# A nanobody against an Actinomycetota cupin, swap by swap

The surface this nanobody covers, on a cupin domain-containing protein from Actinomycetota, joins an exposed loop to a helical patch rich in aromatic and aliphatic side chains.

Target: MTFVEESPERLVMDVVWPRPGHRAAEHVHPSQEERWTVLEGRAAFAIGGVEHEAGPGETVVAPAGVRHLAWNPTDAPVRLRVELAPALRWRSFVERLFAGEDPVALLAEFADEVRRP

Starting nanobody: QVQLVESGGGLVQAGGSLRLSCAASGLPAELYIVGWFRQAPGKEREFVAAIDYDGGTDYADSVKGRFTISRDNSKNTQYLQMNSLKPEDTAVYYCAAVSNLLGYSRDKYHYWGQGTQVTVSS

Here is the predicted structure of the unmutated complex.
Amino acid sequence: MTFVEESPERLVMDVVWPRPGHRAAEHVHPSQEERWTVLEGRAAFAIGGVEHEAGPGETVVAPAGVRHLAWNPTDAPVRLRVELAPALRWRSFVERLFAGEDPVALLAEFADEVRRP
Amino acid sequence: QVQLVESGGGLVQAGGSLRLSCAASGLPAELYIVGWFRQAPGKEREFVAAIDYDGGTDYADSVKGRFTISRDNSKNTQYLQMNSLKPEDTAVYYCAAVSNLLGYSRDKYHYWGQGTQVTVSS
């Protein structure tokens, strides 16, 4: 994961999902729009329960308050540009989660920014 | 607190089968990808298989078609069925878990069991 841009208005990250069977847990951002642009490969999304697949150059949007999840449905790597608008404290959440902090505790601490559906 | 406890290791003849189990506690099943790694003497730990909450699977090429990972979310337990075992499968097998909130990486597992020995005799 690489942070590309950070300002109060948005956070932009590039992520790589190198393997099939990769699913993110469903969640919702009460006050942030999440946007994915596929840079390489194909990705799958469920946005408000509606499934989408996207290939290179295509963008998928989860509006604020809309539950979503994403995964790599293929045998090949997928590379994504992910944007959160506004940024809020999302960089801190991401860095701490990937550092191995307990996701239950993080969800509780960040409940105004991310929740389980 | 998070605990992962492996069981089911042992000695088996080549061509045989063995089933490993990993019981997790302190981990809500829906928040984690669970999987197996192995480490043979003198080698680095390597990815074997992983399964997400919804049953999506990921396997190392060396075990595809021979190993099957499954999970029982109601028991917070995962299983590795190992068939057609070869001497090169001899290793300590580790149960592992990583959060799936933002996606999954083979290189980023944060919770580890103590390991269970699998020995395949020729």

Both chains are numbered sequentially, without an antibody numbering scheme. All structures, and all effects on binding, are computed rather than measured.

The target's loop runs through R19, H22 and A25, and its helical patch includes W90, F93, L97, F98, P103 and L107. The binder's CDR3 reaches both, while CDR1 lies near the target's P103. Each step modifies the best design so far and is compared with it.

## Step 1: L31N+L101T

In the L31N+L101T variant, the interaction with the target is predicted to be greatly weakened. L31 in CDR1 rests against the target's P103, L107 and R116, and L101 in CDR3 against its L97 and L107. The variant cannot be placed reliably. Smaller, polar side chains probably cover this greasy surface poorly, though either swap could be responsible.

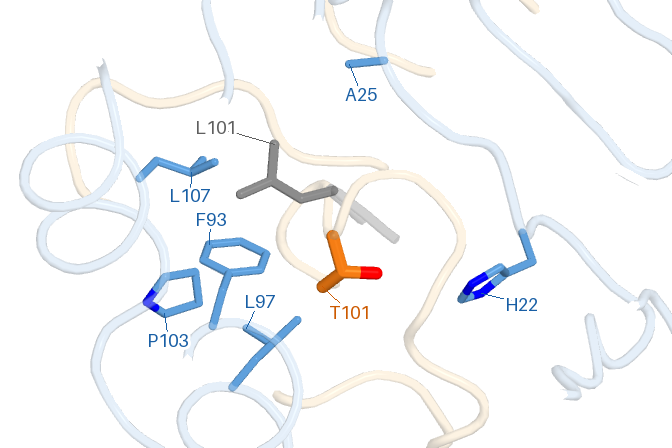
L101T near the target's F93, L97 and L107, with the old side chain gray, the new one orange and target residues blue. In every panel, a dashed line is a polar contact in that particular model; the description keeps to bonds found in a majority of the models.

## Step 2: Y104F+R106L

For the Y104F+R106L variant, the predicted strength of binding holds about steady. Without its hydroxyl, the ring at CDR3 position 104 trades the target's H22 for M1, W17 and F98. The binder's R106 sits close to the target's likewise positive R19, whereas leucine touches F98. Relieving repulsion and adding nonpolar contact sound helpful, but bring no net gain, and neither swap is kept.

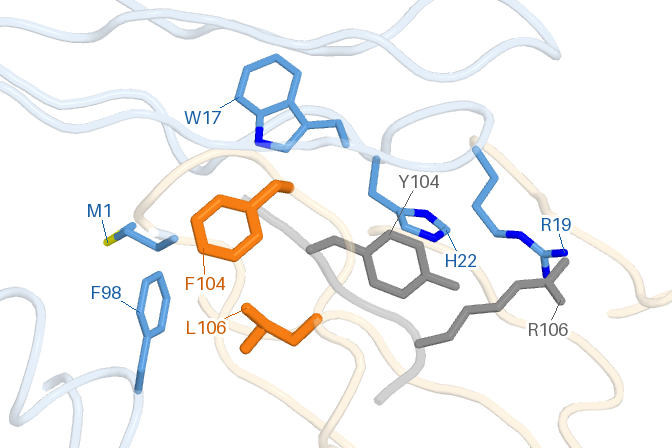
Y104F and R106L with the target's W17, R19, H22 and F98.

## Step 3: D52Y+L101I

Set the D52Y+L101I variant against the best design so far, and the two are expected to bind about equally. Isoleucine keeps the leucine's hold on the target's L97 and L107, suggesting that a similar aliphatic shape will serve. In CDR2, D52 only grazes the target's R23, while tyrosine leans on H22. Meanwhile the binder's L31 loses R116 and its Y104 loses H22. The starting design stays.

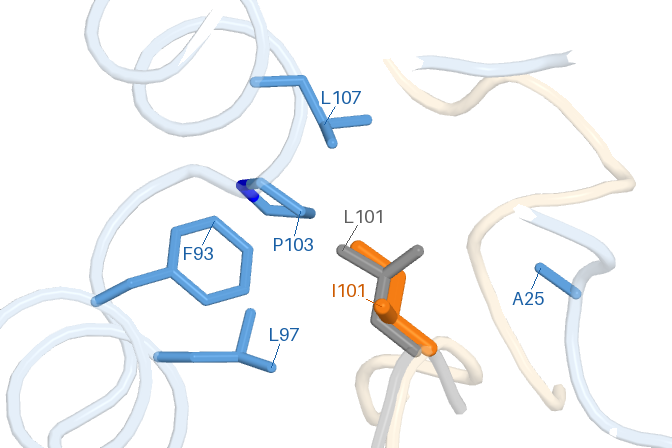
L101I beside the target's F93, L97 and L107.

## Step 4: D52N+G103V+S105P

It seems from the model that the D52N+G103V+S105P variant binds more strongly than the best design so far. N52, whose amide can donate a hydrogen bond where aspartate cannot, bonds to the backbone of the target's R23. In CDR3, valine settles against the target's W17, which glycine hardly reaches, and proline meets F98 where serine has no lasting contact.

The binder's Y104 also leaves H22 for F98 and hydrogen-bonds to the L97 backbone, and its K108 reaches F98. Valine and proline may stiffen the loop as well as adding nonpolar surface. The credit cannot be divided, and all three swaps carry forward.

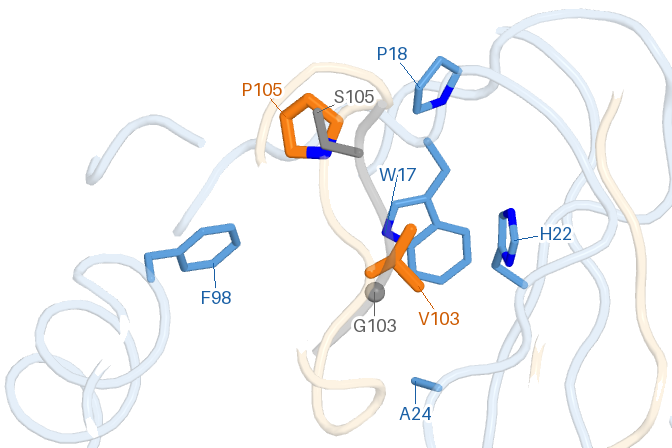
G103V and S105P with the target's W17 and F98.

## Step 5: D54N+T57L+L101Q

In the D54N+T57L+L101Q variant, the modelled interaction is much weaker, and no trustworthy pose emerges. The CDR2 residues make only glancing contact beforehand, D54 with the target's R23 and T57 with its P20 and G21. L101 sits firmly against the target's L97, P103 and L107, so a polar amide there is the natural suspect, although losing the negative charge near R23 may also matter.

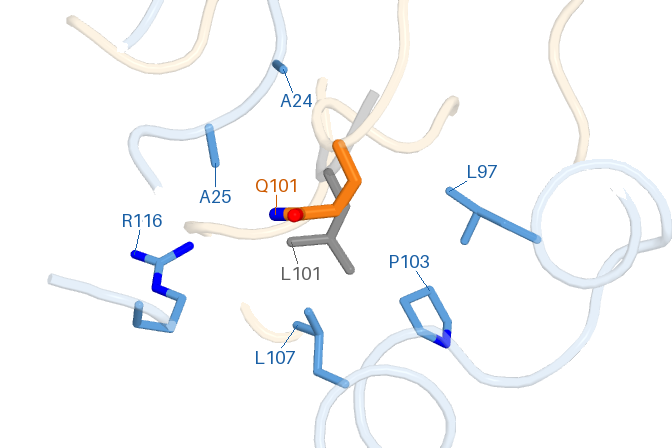
L101Q near the target's L97, P103 and L107.

## Step 6: L101N+Y111N

For the L101N+Y111N variant, computed binding strength falls steeply, again without a dependable pose. Y111, at the end of CDR3, merely brushes the target's G100. The likelier cause is position 101, where asparagine is about the size of leucine but brings an amide that the target's hydrocarbon side chains cannot satisfy.

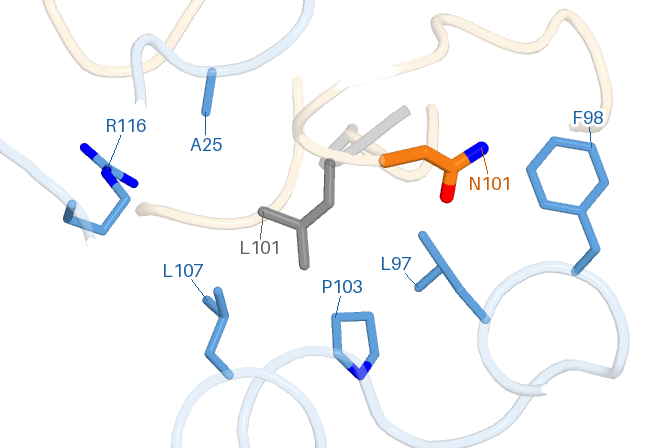
L101N near the target's L97, F98, P103 and L107.

## Step 7: E30Q+R106W

Between the E30Q+R106W variant and the best design so far, predicted binding is about even. CDR1 position 30 stays at the margin, near the target's R116. Tryptophan at 106 exchanges the like-charged neighbor R19 for contact with the target's H22. The binder's N52 gains H22 and its V103 gains A70, but Y104 loses its bond to L97 and K108 leaves F98. These changes may cancel, and the swaps are dropped.

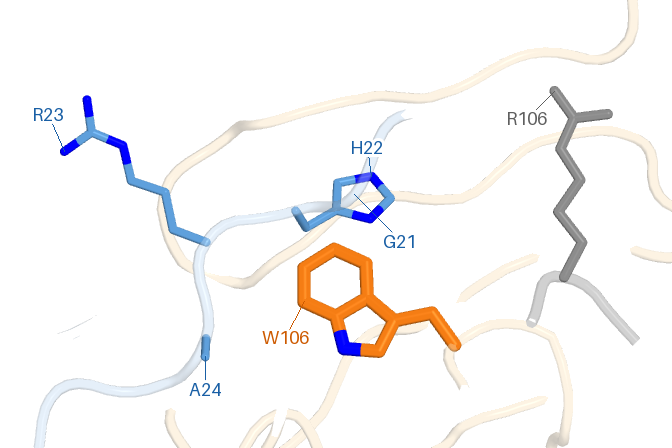
R106W by the target's G21, H22 and R23, with the old binder laid onto the new pose.

## Step 8: I33L+D58I

The I33L+D58I variant appears, in the prediction, to bind more strongly than the best design so far. CDR1 position 33 touches the target's H22 with either side chain. In CDR2, D58 gives up a salt bridge with the target's R19, and isoleucine lies against G21 instead. The binder's N52 picks up H22, while its K108 loses F98.

An exposed salt bridge can be worth little, and glycine leaves room for a nonpolar group to approach the backbone. That may explain the gain, though I33L could contribute. Both swaps are kept.

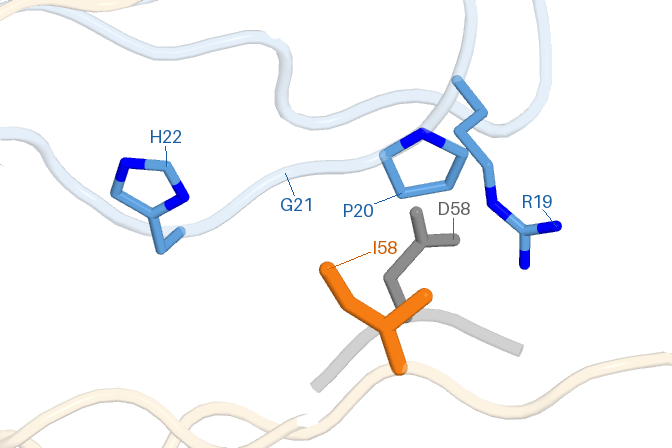
D58I along the target's R19, P20, G21 and H22.

## Step 9: D54Q+Y104I

In the D54Q+Y104I variant, the interaction is computed to be far weaker, with no convincing placement of the binder. Y104 lies against the target's F98, and branched isoleucine may be a poor substitute for a flat ring. As in step 5, however, the binder also loses D54's charge near the target's R23, so the cause remains open.

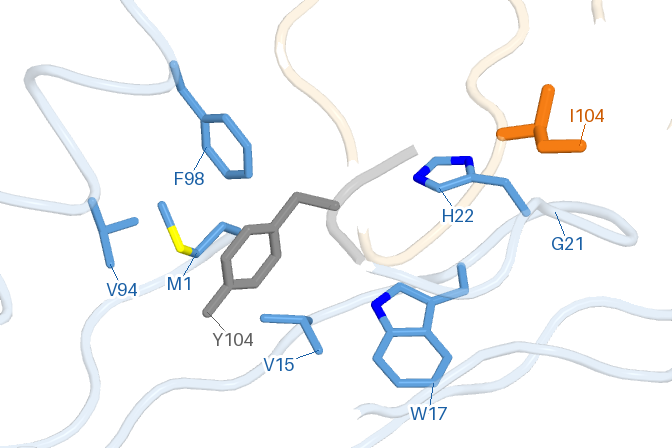
Y104I near the target's W17 and F98, with the variant laid onto the earlier design's pose.

## Step 10: Y32L+Y59S

For the Y32L+Y59S variant, binding strength is expected to stay much the same. Leucine at CDR1 position 32 loses the tyrosine's contact with the target's P103, but the binder's L27 moves onto that proline, perhaps compensating. CDR2 position 59 has no stable contact before or after. Neither tyrosine looks essential, and neither swap is adopted.

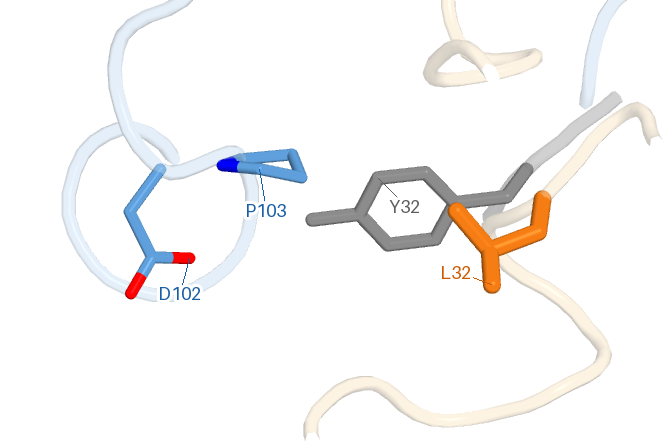
Y32L next to the target's D102 and P103.

## Step 11: A50S+R106Y

Next to the best design so far, the A50S+R106Y variant is predicted to bind tighter. Serine adds a small hydroxyl at a previously idle CDR2 position and hydrogen-bonds to the target's H22, as does the backbone of the binder's G56. R106 by now has no steady partner, whereas tyrosine lies against the target's F98.

Elsewhere in CDR3, L101 trades the target's P103 for F93, P105 gains V15, and L102 loses V94. Leucine and tryptophan at 106 came with no gain in earlier designs, so simply removing the arginine may not be enough. Both swaps carry forward, their separate shares unknown.

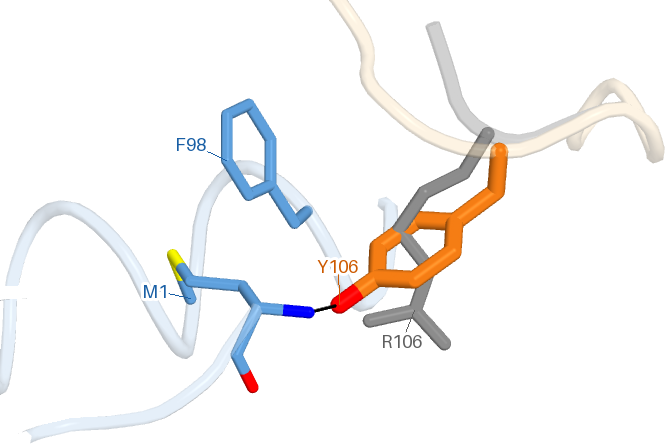
R106Y with the target's M1 and F98.

## Step 12: P28K+L33D+L101E

The model suggests that the P28K+L33D+L101E variant binds far less strongly than the best design so far, and finds no reliable pose. Each swap puts a charge on a contacting nonpolar residue: P28 against the target's V104, L33 against H22, and L101 against F93, L97 and L107. Burying glutamate in that last patch should be especially costly, but all three may contribute.

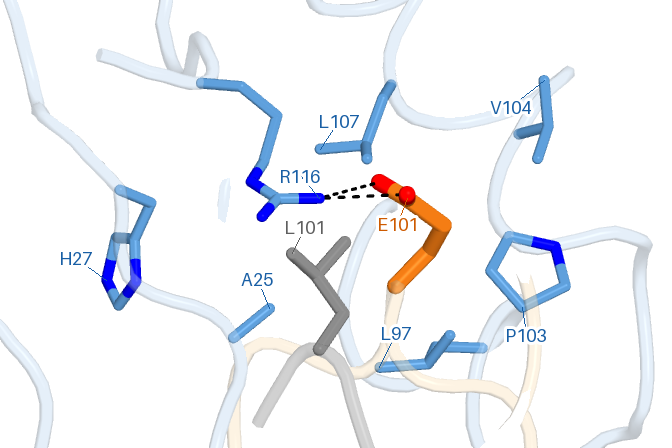
L101E near the target's L97, P103 and L107.

## Step 13: S50H+L102E

In the S50H+L102E variant, the predicted interaction is severely weakened and the binder's position becomes uncertain. L102 in CDR3 nestles among the target's W90, L97 and F98, where a carboxylate would shed water for little return. Histidine also replaces the serine bonded to the target's H22 with a much bulkier group, a possible second penalty.

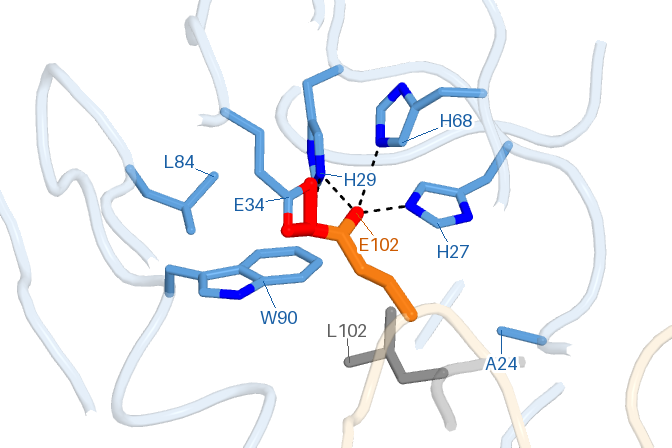
L102E near the target's H27, E34, H68 and W90.

## Step 14: P105V+H110L

For the P105V+H110L variant, modelled binding strength drops sharply. Both CDR3 positions still touch the target's F98, but leucine cannot make H110's hydrogen bond to the F98 backbone, and it loses A99. Valine trades the target's V15 for M1 and lacks proline's constraint on the loop.

The binder's Y106 leaves F98 and its I58 leaves P20, although S99 and L102 gain helical contacts. The lost bond and a looser loop are plausible causes.

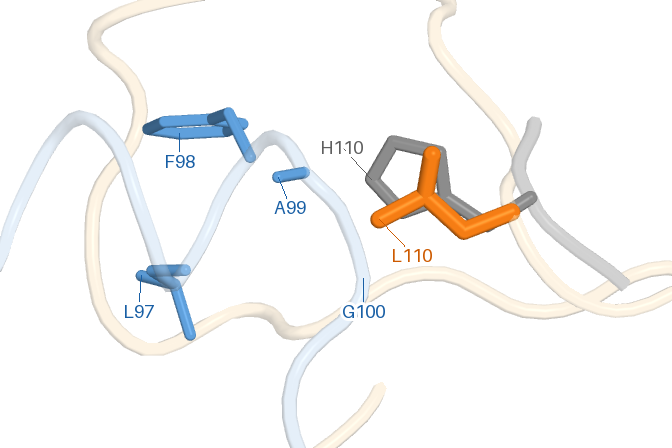
H110L beside the target's F98, A99 and G100.

## Step 15: I58Q+N100V+Y104M

Compared with the best design so far, the I58Q+N100V+Y104M variant is expected to bind more weakly. Glutamine at 58 keeps the target's P20 and H22 but loses G21. Valine at CDR3 position 100 preserves the backbone pairing with the target's A25, but cannot make asparagine's hydrogen bond to the R23 backbone. Methionine at 104 still reaches F98.

The binder's G56 also loses its bond to H22, L31 leaves P103, and L102 exchanges W90 for V94. Despite a new contact between its Y53 and the target's A24, a poorer grip on the loop may explain the decline.

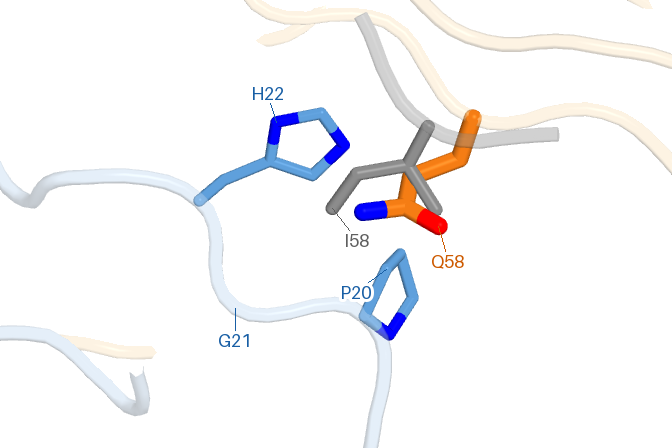
I58Q along the target's P20, G21 and H22.

## Step 16: S50H+L101F

It appears that the S50H+L101F variant binds much less strongly than the best design so far, as modelled. Phenylalanine keeps the target's F93, L97 and L107, adds H27 and V114, and forms a backbone hydrogen bond with A25, so its own contacts do not explain the result.

H50 touches the target's H22 without bonding to it, and the binder's N52 and G56 both lose that residue, while framework F47 meets P20. With step 13, this hints that histidine crowds the site, though the larger ring at 101 is not cleared.

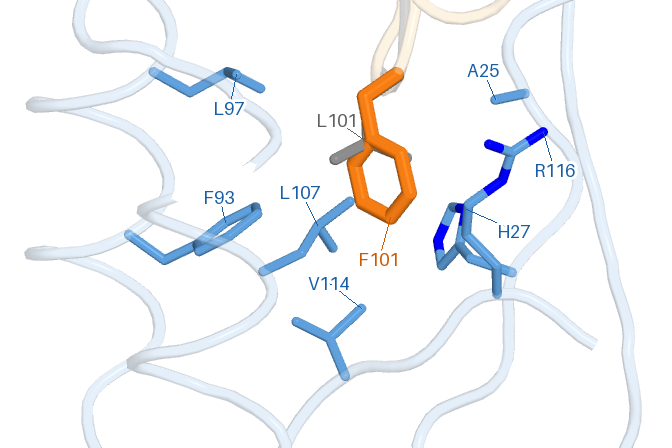
L101F among the target's H27, F93, L97, L107 and V114.

## Step 17: L102Y+Y109E

In the L102Y+Y109E variant, the interaction is predicted to be heavily weakened. Tyrosine at 102 keeps the target's F98 and reaches M1, but loses W90 and L97, as though too large for the leucine's niche. The binder's P28, L101 and P105 also lose the target's V104, F93 and V15, respectively. CDR3 position 109 makes no steady contact either way, though glutamate could affect the loop indirectly.

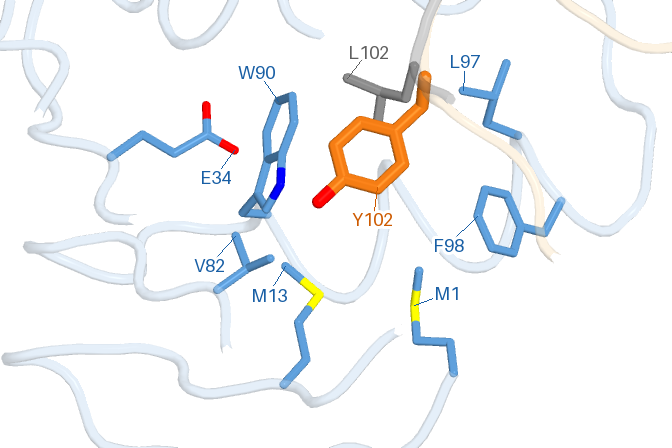
L102Y with the target's M1, W90, L97 and F98.

## The overall best design

The best design comes from step 11 and carries I33L+A50S+D52N+D58I+G103V+S105P+R106Y. It has a confidently modelled interface and is predicted to bind far better than the start.

Final nanobody: QVQLVESGGGLVQAGGSLRLSCAASGLPAELYLVGWFRQAPGKEREFVASINYDGGTIYADSVKGRFTISRDNSKNTQYLQMNSLKPEDTAVYYCAAVSNLLVYPYDKYHYWGQGTQVTVSS

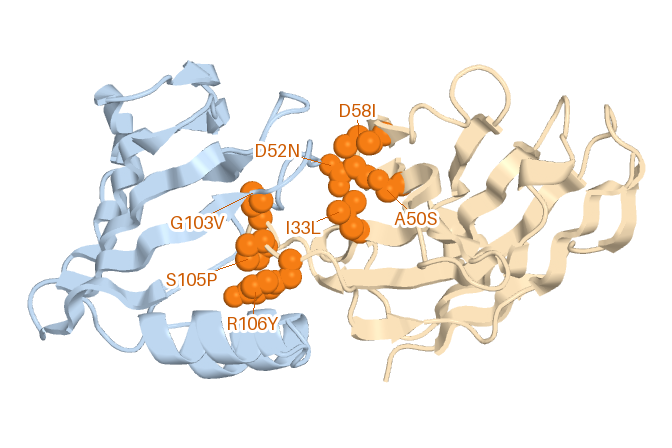
The final complex, with the target pale blue, the binder pale orange and side chains that differ from the start as orange spheres.

## What this target wants

The predictions favor leucine-sized hydrophobic residues at binder positions 101 and 102, against the target's W90, F93, L97, F98 and L107, with isoleucine tolerated at 101. The binder's V103 covers the target's W17, and its Y104, P105 and Y106 gather around F98, whose backbone accepts a hydrogen bond from the binder's H110. In CDR1, P28 and L31 cover the target's V104, P103 and L107.

Along the target's P20 to A25 loop, the predictions favor compact hydrogen-bonding groups: serine at binder position 50 for H22, and asparagines at 52 and 100 for the R23 backbone. Nonpolar L33 and I58 flank these, and the binder's D54 forms a salt bridge with R23 in the final model.

They disfavor polar or charged residues at 101 and 102, and probably large rings there, histidine at 50, and giving up D54, P105, H110 or the aromatic ring at 104. Since every swap came with others, these preferences are inferences, best supported at position 101.